Designing a minibinder for a peptidoglycan binding-like domain

The target is a peptidoglycan binding-like domain-containing protein from unclassified Candidatus Omnitrophota, and the sequence used here may be a single domain of it. Its binding site is mostly loops, with some helix, and mixes positively charged side chains with nonpolar patches.

Target sequence: MLESKKDYALKAKQTKQKDAKKAEFRPTTKEIQTALKNAGFDPGSFDGKMGPRTRQAIKDFQKSKGLVPDGVVGPKTWASLGKYL

Starting binder, 72 residues: QSIREISERLLRQMREIAAQFSGEEAVEMEGSTYTLQNDLDEADTEENLKMRLDIIENHHRRMEAALARHLQ

Predicted starting complex, target first:
Amino acid sequence: MLESKKDYALKAKQTKQKDAKKAEFRPTTKEIQTALKNAGFDPGSFDGKMGPRTRQAIKDFQKSKGLVPDGVVGPKTWASLGKYL
Amino acid sequence: QSIREISERLLRQMREIAAQFSGEEAVEMEGSTYTLQNDLDEADTEENLKMRLDIIENHHRRMEAALARHLQ
């Protein structure tokens, strides 16, 4: 009974933390494209869509920073790329 | 069976893999999975879905390898 209330409180806190990470960490595709352009990597169209040119620009940026060139903007990539907004 | 259904299944598996880790590695996996989920949600053509699936599959493979090492 007491453990059930504790579990609910823990879940609520974890959900709030995940929401904060989500908002803090996840840039929009347009922000990614802007940062790539400012860093010297052409994302192609500035349409806010993750197209093949934008993914290649992400991979190229990652290579230039010694990151894994997987084309995915995770927290490590964004820590480097977001400086160019 | 569709590309979207396959992609959603892989993303679910990636979230399950991320739950096996803690600290900075878990944060990185959860964040990357979140980014890929949003990319999938924005896809509007079959061609875009195929390109996104390719990226998701490659990242899923990397996470599976990381899990295998973690369990050793």
């Amino acid at each position: 009974m007491l453990e059930s209330k504790k579990d609910y409180a823990l879940k609520a806190k974890q959900t709030k933390q995940k929401d904060a990470k989500k908002a803090e960490f996840r840039p929009t595709t347009k922000e990614i494209q802007t940062a790539l352009k400012n860093a010297g990597f052409d994302p192609g169209s500035f349409d806010g869509k993750m197209g093949p040119r934008t993914r290649q620009a992400i991979k190229d940026f990652q290579k230039s920073k010694g990151l894994v060139p997987d084309g995915v903007v995770g927290p490590k990539t964004w820590a480097s790329l977001g400086k160019y907004l | 069976q569709s590309i979207r259904e396959i992609s959603e299944r892989l993303l679910r598996q990636m979230r399950e893999i991320a739950a096996q880790f803690s600290g900075e590695e878990a944060v990185e996996m959860e964040g990357s999975t979140y980014t890929l989920q949003n990319d999938l949600d924005e896809a509007d053509t079959e061609e875009n879905l195929k390109m996104r699936l390719d990226i998701i599959e490659n990242h899923h493979r990397r996470m599976e390898a990381a899990l295998a090492r973690h369990l050793q």

All structures and binding effects here are computed estimates that would need confirming by experiment. Each mutant is made from the best design so far and compared with it. Residues belong to the binder unless marked as the target's.

1. Would glutamine in place of Asn48, with aspartate in place of Met51, be preferred over the starting design? Yes, it is predicted to bind better. In helix 3, Met51 rests against target Pro52, whereas Asp51 forms a salt bridge with target Arg55. Position 48 has no steady contact before or after. The new charge pair may outweigh the loss of Asp39's contact with target Met50 and Asp44's bridge to target Lys49, though neither replacement is tested alone. Both carry forward.

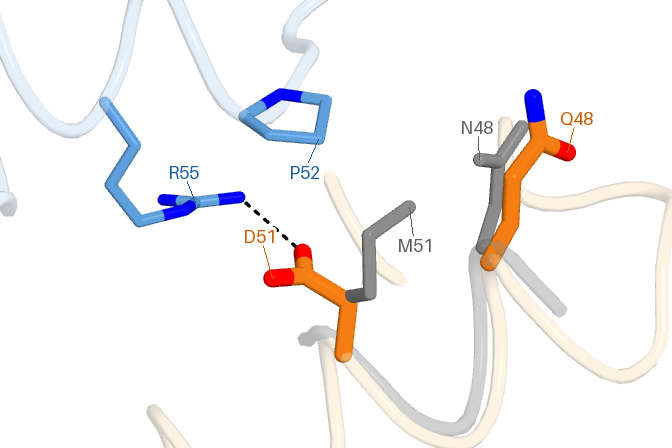
Aspartate in place of Met51 and glutamine in place of Asn48, with old side chains gray, new ones orange, and target Pro52 and Arg55 blue. Here and below, any dashes link polar atoms that lie close in one sampled model; some don't hold up in repeat predictions, and the text doesn't count them.

2. If only improvements are worth keeping, does asparagine in place of Arg52 qualify? It does; predicted binding rises sharply. Arg52, in helix 3, hydrogen-bonds to the backbone of target Met50 but puts a positive charge beside target Arg55. Neutral Asn52 hydrogen-bonds to that arginine instead, probably relieving repulsion. Asp39 and Asp44 recover their lost contacts, and Glu42 gains a hydrogen bond to target Thr29. Asn52 is kept.

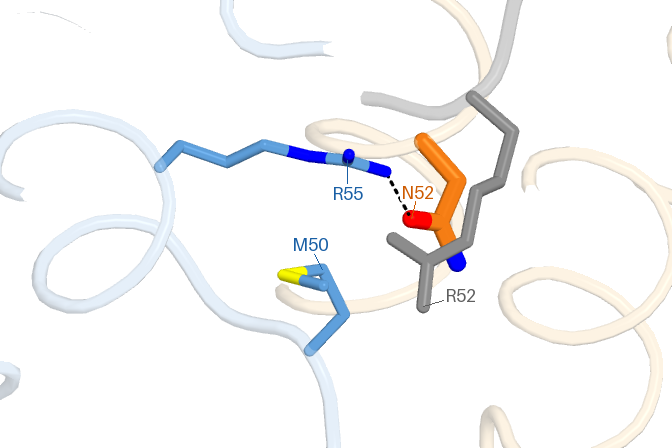
Asparagine in place of Arg52, with target Met50 and Arg55.

3. Do tryptophan in place of Glu28 and glutamate in place of Leu36 undermine the best design so far? Yes, predicted binding suffers badly. In helix 2, Glu28 hydrogen-bonds to the backbone of target Lys76, and Leu36 lies against target Val72. The mutant cannot be placed reliably on the target, so its contacts are unknown. Losing that bond or putting a charge against valine could each be costly.

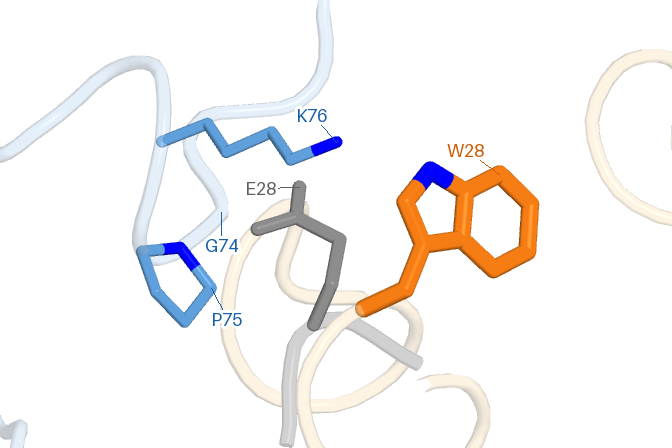
Tryptophan in place of Glu28, overlaid on the earlier design's pose, with target Gly74, Pro75 and Lys76.

4. Does leucine in place of both Glu28 and Ile55 raise, lower or preserve binding? It lowers predicted binding greatly. Leu28 touches target Pro75 and Lys76, but its side chain cannot hydrogen-bond. In helix 3, Leu55 keeps isoleucine's contact with target Arg55 and adds target Val72, while Asp51 loses contact with target Pro52. The missing hydrogen bond is a plausible cause, but either replacement could be responsible.

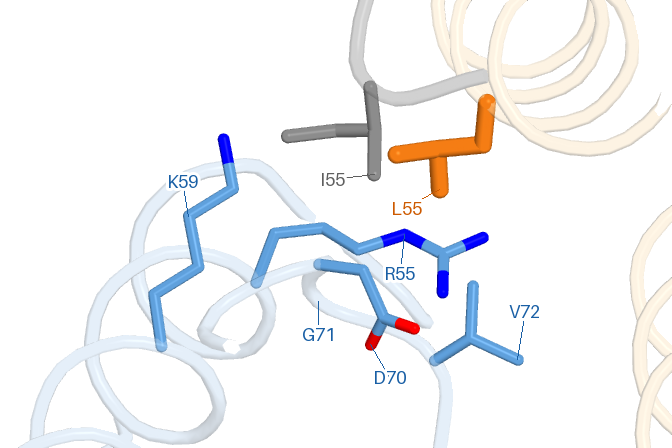
Leucine in place of Ile55, with target Arg55, Val72 and nearby residues.

5. What is the effect of alanine in place of Ile55? It is favourable: predicted binding improves. Alanine still touches target Arg55, and Asp51 now settles against target Gly51 and Arg55. A smaller side chain may let this part of helix 3 fit more closely. Ala55 joins the best design so far.

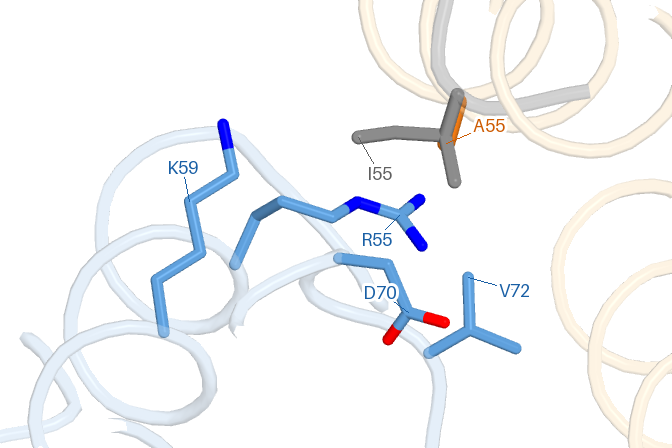
Alanine in place of Ile55, with target Arg55, Lys59, Asp70 and Val72.

6. Would methionine in place of Glu28, with arginine in place of Ser32, be preferred? No, the best design so far is predicted to bind far better. Met28 leans on target Pro75 and gives up the backbone hydrogen bond to target Lys76. Also in helix 2, Arg32 presses against target Val72, which serine only grazes. The lost bond may matter, as may extra positive charge near an already positive site.

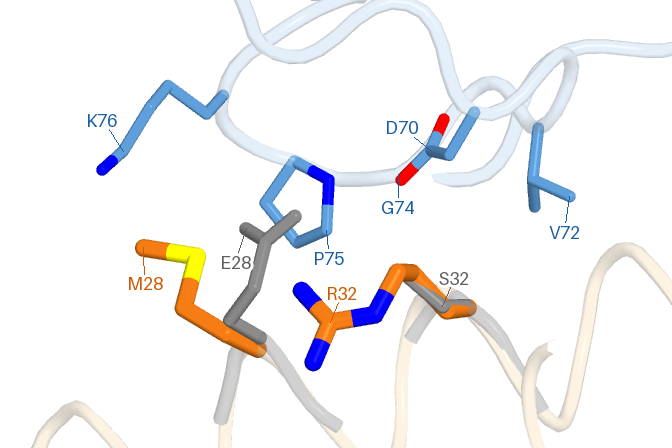
Methionine in place of Glu28 and arginine in place of Ser32, with target Val72, Pro75 and Lys76.

7. Do isoleucine in place of Glu47 and arginine in place of His59 qualify as an improvement? They don't; predicted binding is flat. Both lie in helix 3, where position 47 touches target Pro52 either way. His59 hardly reaches the target, while Arg59 forms a salt bridge with target Asp70, as Arg62 now does too. Such bridges may gain little when water competes for the charges.

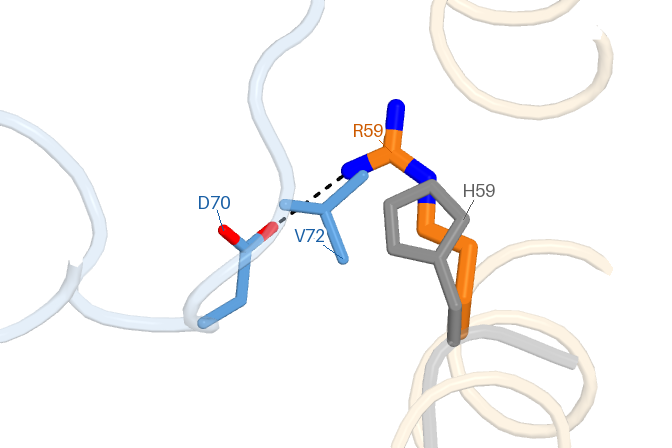
Arginine in place of His59, with target Asp70 and Val72.

8. Do asparagine in place of Leu36 and glutamate in place of Asn52 undermine the design? Yes, predicted binding falls steeply. No trustworthy bound arrangement emerges. The mutant removes both the leucine that covers target Val72 and the asparagine that hydrogen-bonds to target Arg55. Glutamate might seem a natural partner for that arginine, but its effect cannot be separated from the loss of leucine.

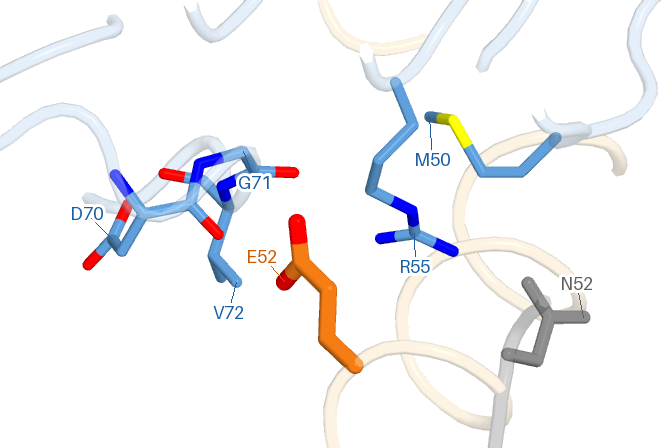
Glutamate in place of Asn52, overlaid on the earlier design's pose, with target Met50, Arg55 and Asp70.

9. Do alanine in place of Asp39 and serine in place of Gln48 raise, lower or preserve binding? They preserve it, by prediction. In helix 2, Ala39 still touches target Met50 but loses the salt bridge to target Arg55. Ser48 trades contact with target Lys49 for a hydrogen bond to the backbone of target Met50. Other contacts shift too, so gains and losses may cancel.

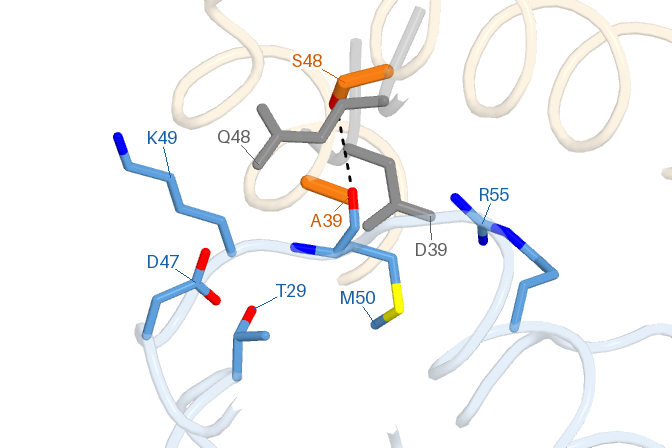
Alanine in place of Asp39 and serine in place of Gln48, with target Lys49, Met50 and Arg55.

10. How does tyrosine in place of His59 affect binding? It is neutral: predicted binding is essentially unaltered. Tyrosine lies against target Val72, which histidine only brushes, and Arg62 gains a salt bridge to target Asp70. Again, added contact in this region brings no clear benefit.

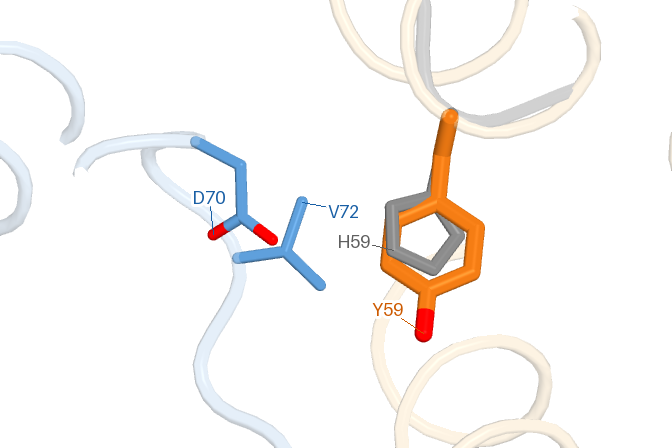
Tyrosine in place of His59, with the old binder overlaid on the new pose beside target Asp70 and Val72.

11. Would tryptophan in place of Tyr34 be preferred? No; neither version is predicted to bind better. Both rings rest on target Arg26 from helix 2, so the larger one appears to add nothing useful.

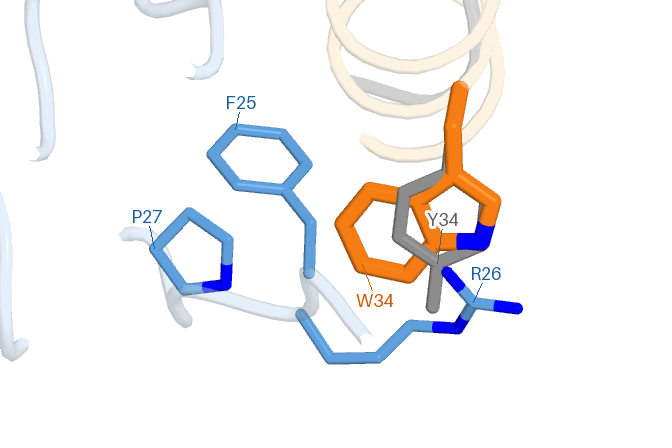
Tryptophan in place of Tyr34, with target Phe25, Arg26 and Pro27.

12. Does tyrosine in place of Thr35 earn a place in the design? It doesn't; predicted binding goes down. Thr35, in helix 2, touches target Val73 and hydrogen-bonds to its backbone. Tyrosine spreads across target Ile32, Met50 and Val73 but loses that bond. A well-placed short hydroxyl seems worth more here than broader contact.

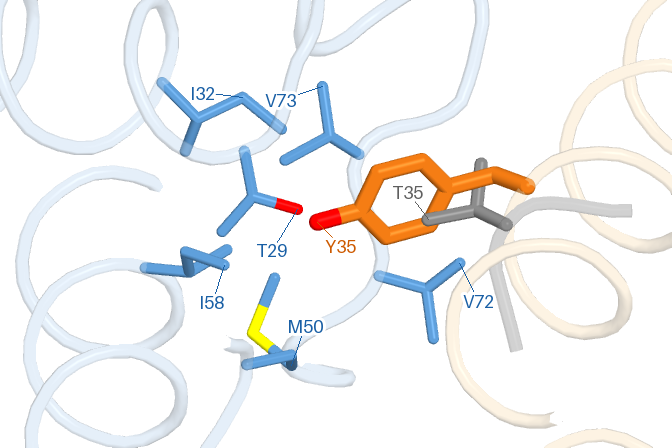
Tyrosine in place of Thr35, with target Ile32, Met50 and Val73.

13. Does leucine in place of Tyr34 undermine the design? No, its predicted binding keeps pace. Leucine lies against target Arg26 as tyrosine does, suggesting that this contact does not need an aromatic ring. With nothing gained, Tyr34 stays.

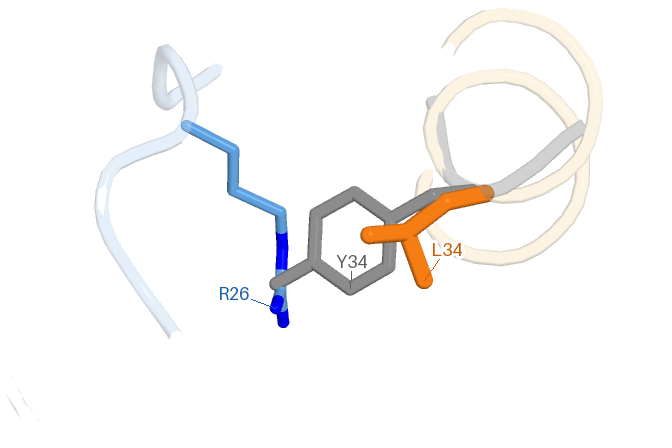
Leucine in place of Tyr34, with target Arg26.

14. Do valine in place of Gly31 and tryptophan in place of Tyr34 raise, lower or preserve binding? They lower predicted binding. Trp34 keeps the contact with target Arg26 and is neutral alone, which points to valine. Gly31, in helix 2, only skims the target, whereas Val31 meets target Phe25 and Pro75, and Thr35 no longer nestles against target Val73. The added bulk may disturb how the helix sits.

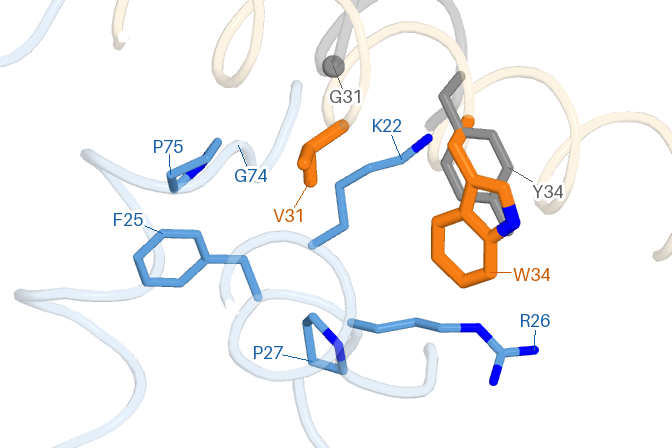
Valine in place of Gly31 and tryptophan in place of Tyr34, with target Phe25, Arg26 and Pro75.

15. What is the effect of glutamine in place of Glu47 with alanine in place of Asp51? It is unfavourable: predicted binding suffers. Ala51 still touches target Pro52 but loses target Gly51 and Arg55, salt bridge included. Gln47 has no steady contact where glutamate touches target Pro52, and Gln48 leaves target Lys49. The lost charge pair is a likely cause, though this mutant alone cannot establish that.

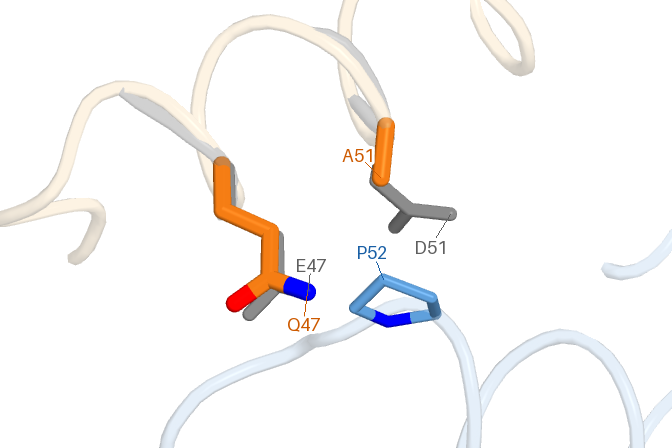
Alanine in place of Asp51 and glutamine in place of Glu47, with the old binder overlaid on the new pose beside target Pro52.

16. Would arginine in place of Val27 be preferred? No; the two are predicted to bind about equally. Either side chain only brushes target Pro75, so this helix 2 position seems peripheral.

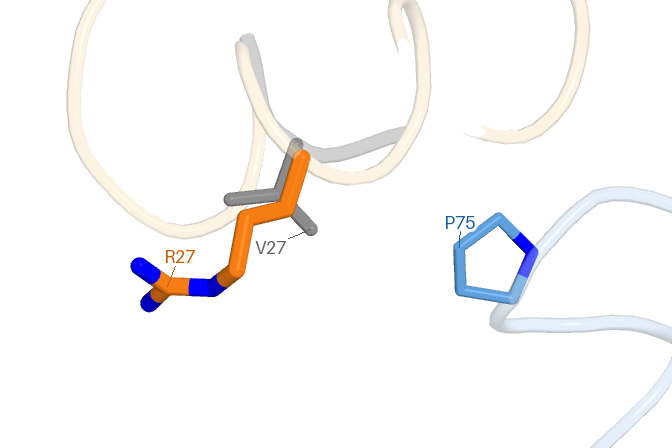
Arginine in place of Val27, with target Pro75.

17. Do glycine in place of Glu28 and glutamate in place of Asp44 qualify as an improvement? They don't; predicted binding drops. In the binder's loop, Glu44 preserves the salt bridge to target Lys49. Gly28 loses the hydrogen bond to target Lys76, while Thr35 and Gln48 also lose some contact. Glycine, which also tends to destabilise helices, is the likelier cause, though it is not tested alone.

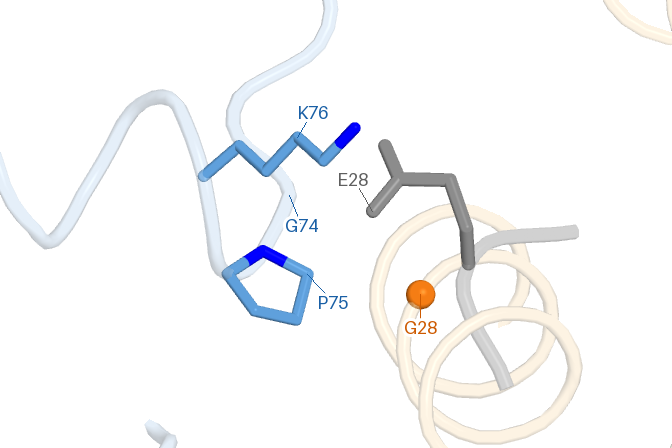
Glycine in place of Glu28, with target Gly74, Pro75 and Lys76.

18. Does glutamine in place of Glu47, on its own, undermine the design? No, predicted binding holds level. Both side chains touch target Pro52, so the charge appears dispensable. This implicates the loss of Asp51 in mutant 15.

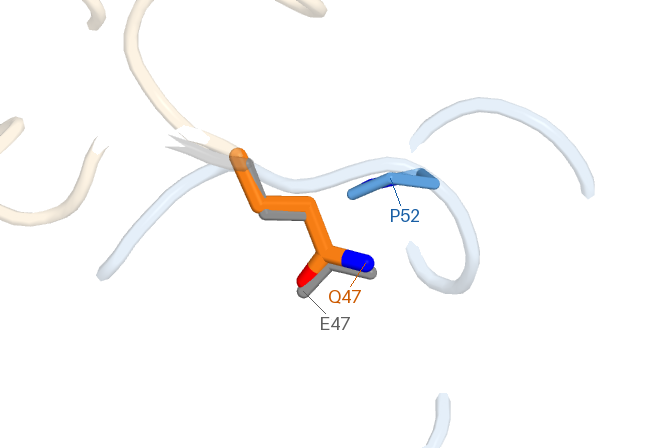
Glutamine in place of Glu47, with target Pro52.

19. Does glutamate in place of Ala55 raise, lower or preserve binding? It lowers predicted binding greatly. Glu55 still touches target Arg55 and even adds a salt bridge to target Lys59, but Asp51 no longer fits snugly against target Arg55. Crowding would be consistent with the isoleucine, leucine and alanine results here too.

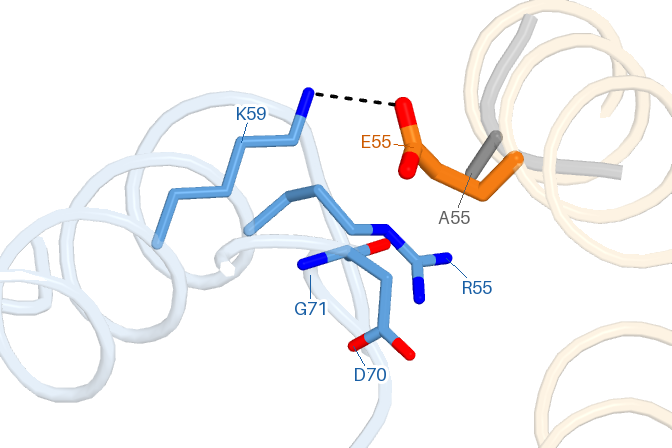
Glutamate in place of Ala55, with target Arg55, Lys59, Asp70 and Gly71.

The best design overall is mutant 5, carrying Gln48, Asp51, Asn52 and Ala55. It is predicted to bind far better than the starting design, and its interface is modelled with confidence.

Final sequence: QSIREISERLLRQMREIAAQFSGEEAVEMEGSTYTLQNDLDEADTEEQLKDNLDAIENHHRRMEAALARHLQ

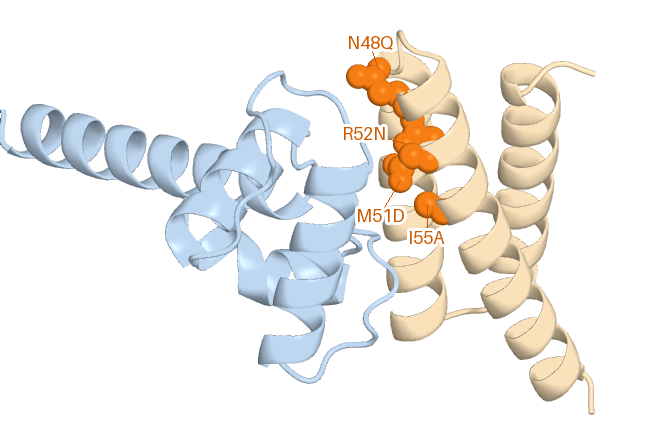
The final complex, with the target pale blue, the binder pale orange, and side chains that differ from the start as orange spheres.

Around target Arg55, the predictions favour a negative aspartate at binder position 51, a neutral hydrogen-bonding asparagine at 52 and a small alanine at 55. Along the target's stretch from Val72 to Lys76, they favour glycine at binder position 31, Thr35 and Glu28 bonding to the target's backbone, and nonpolar Leu36. Support for Glu28 and Leu36 comes only from paired replacements. Asp44's salt bridge with target Lys49 is also part of the interface, though its worth is not isolated.

Binder positions 27, 34, 47 and 59 tolerate the alternatives tried alone, without predicted gain. The predictions argue against positive charge at 52, bulk at 31 or 55, and trading hydrogen bonds to the target's backbone for more nonpolar contact.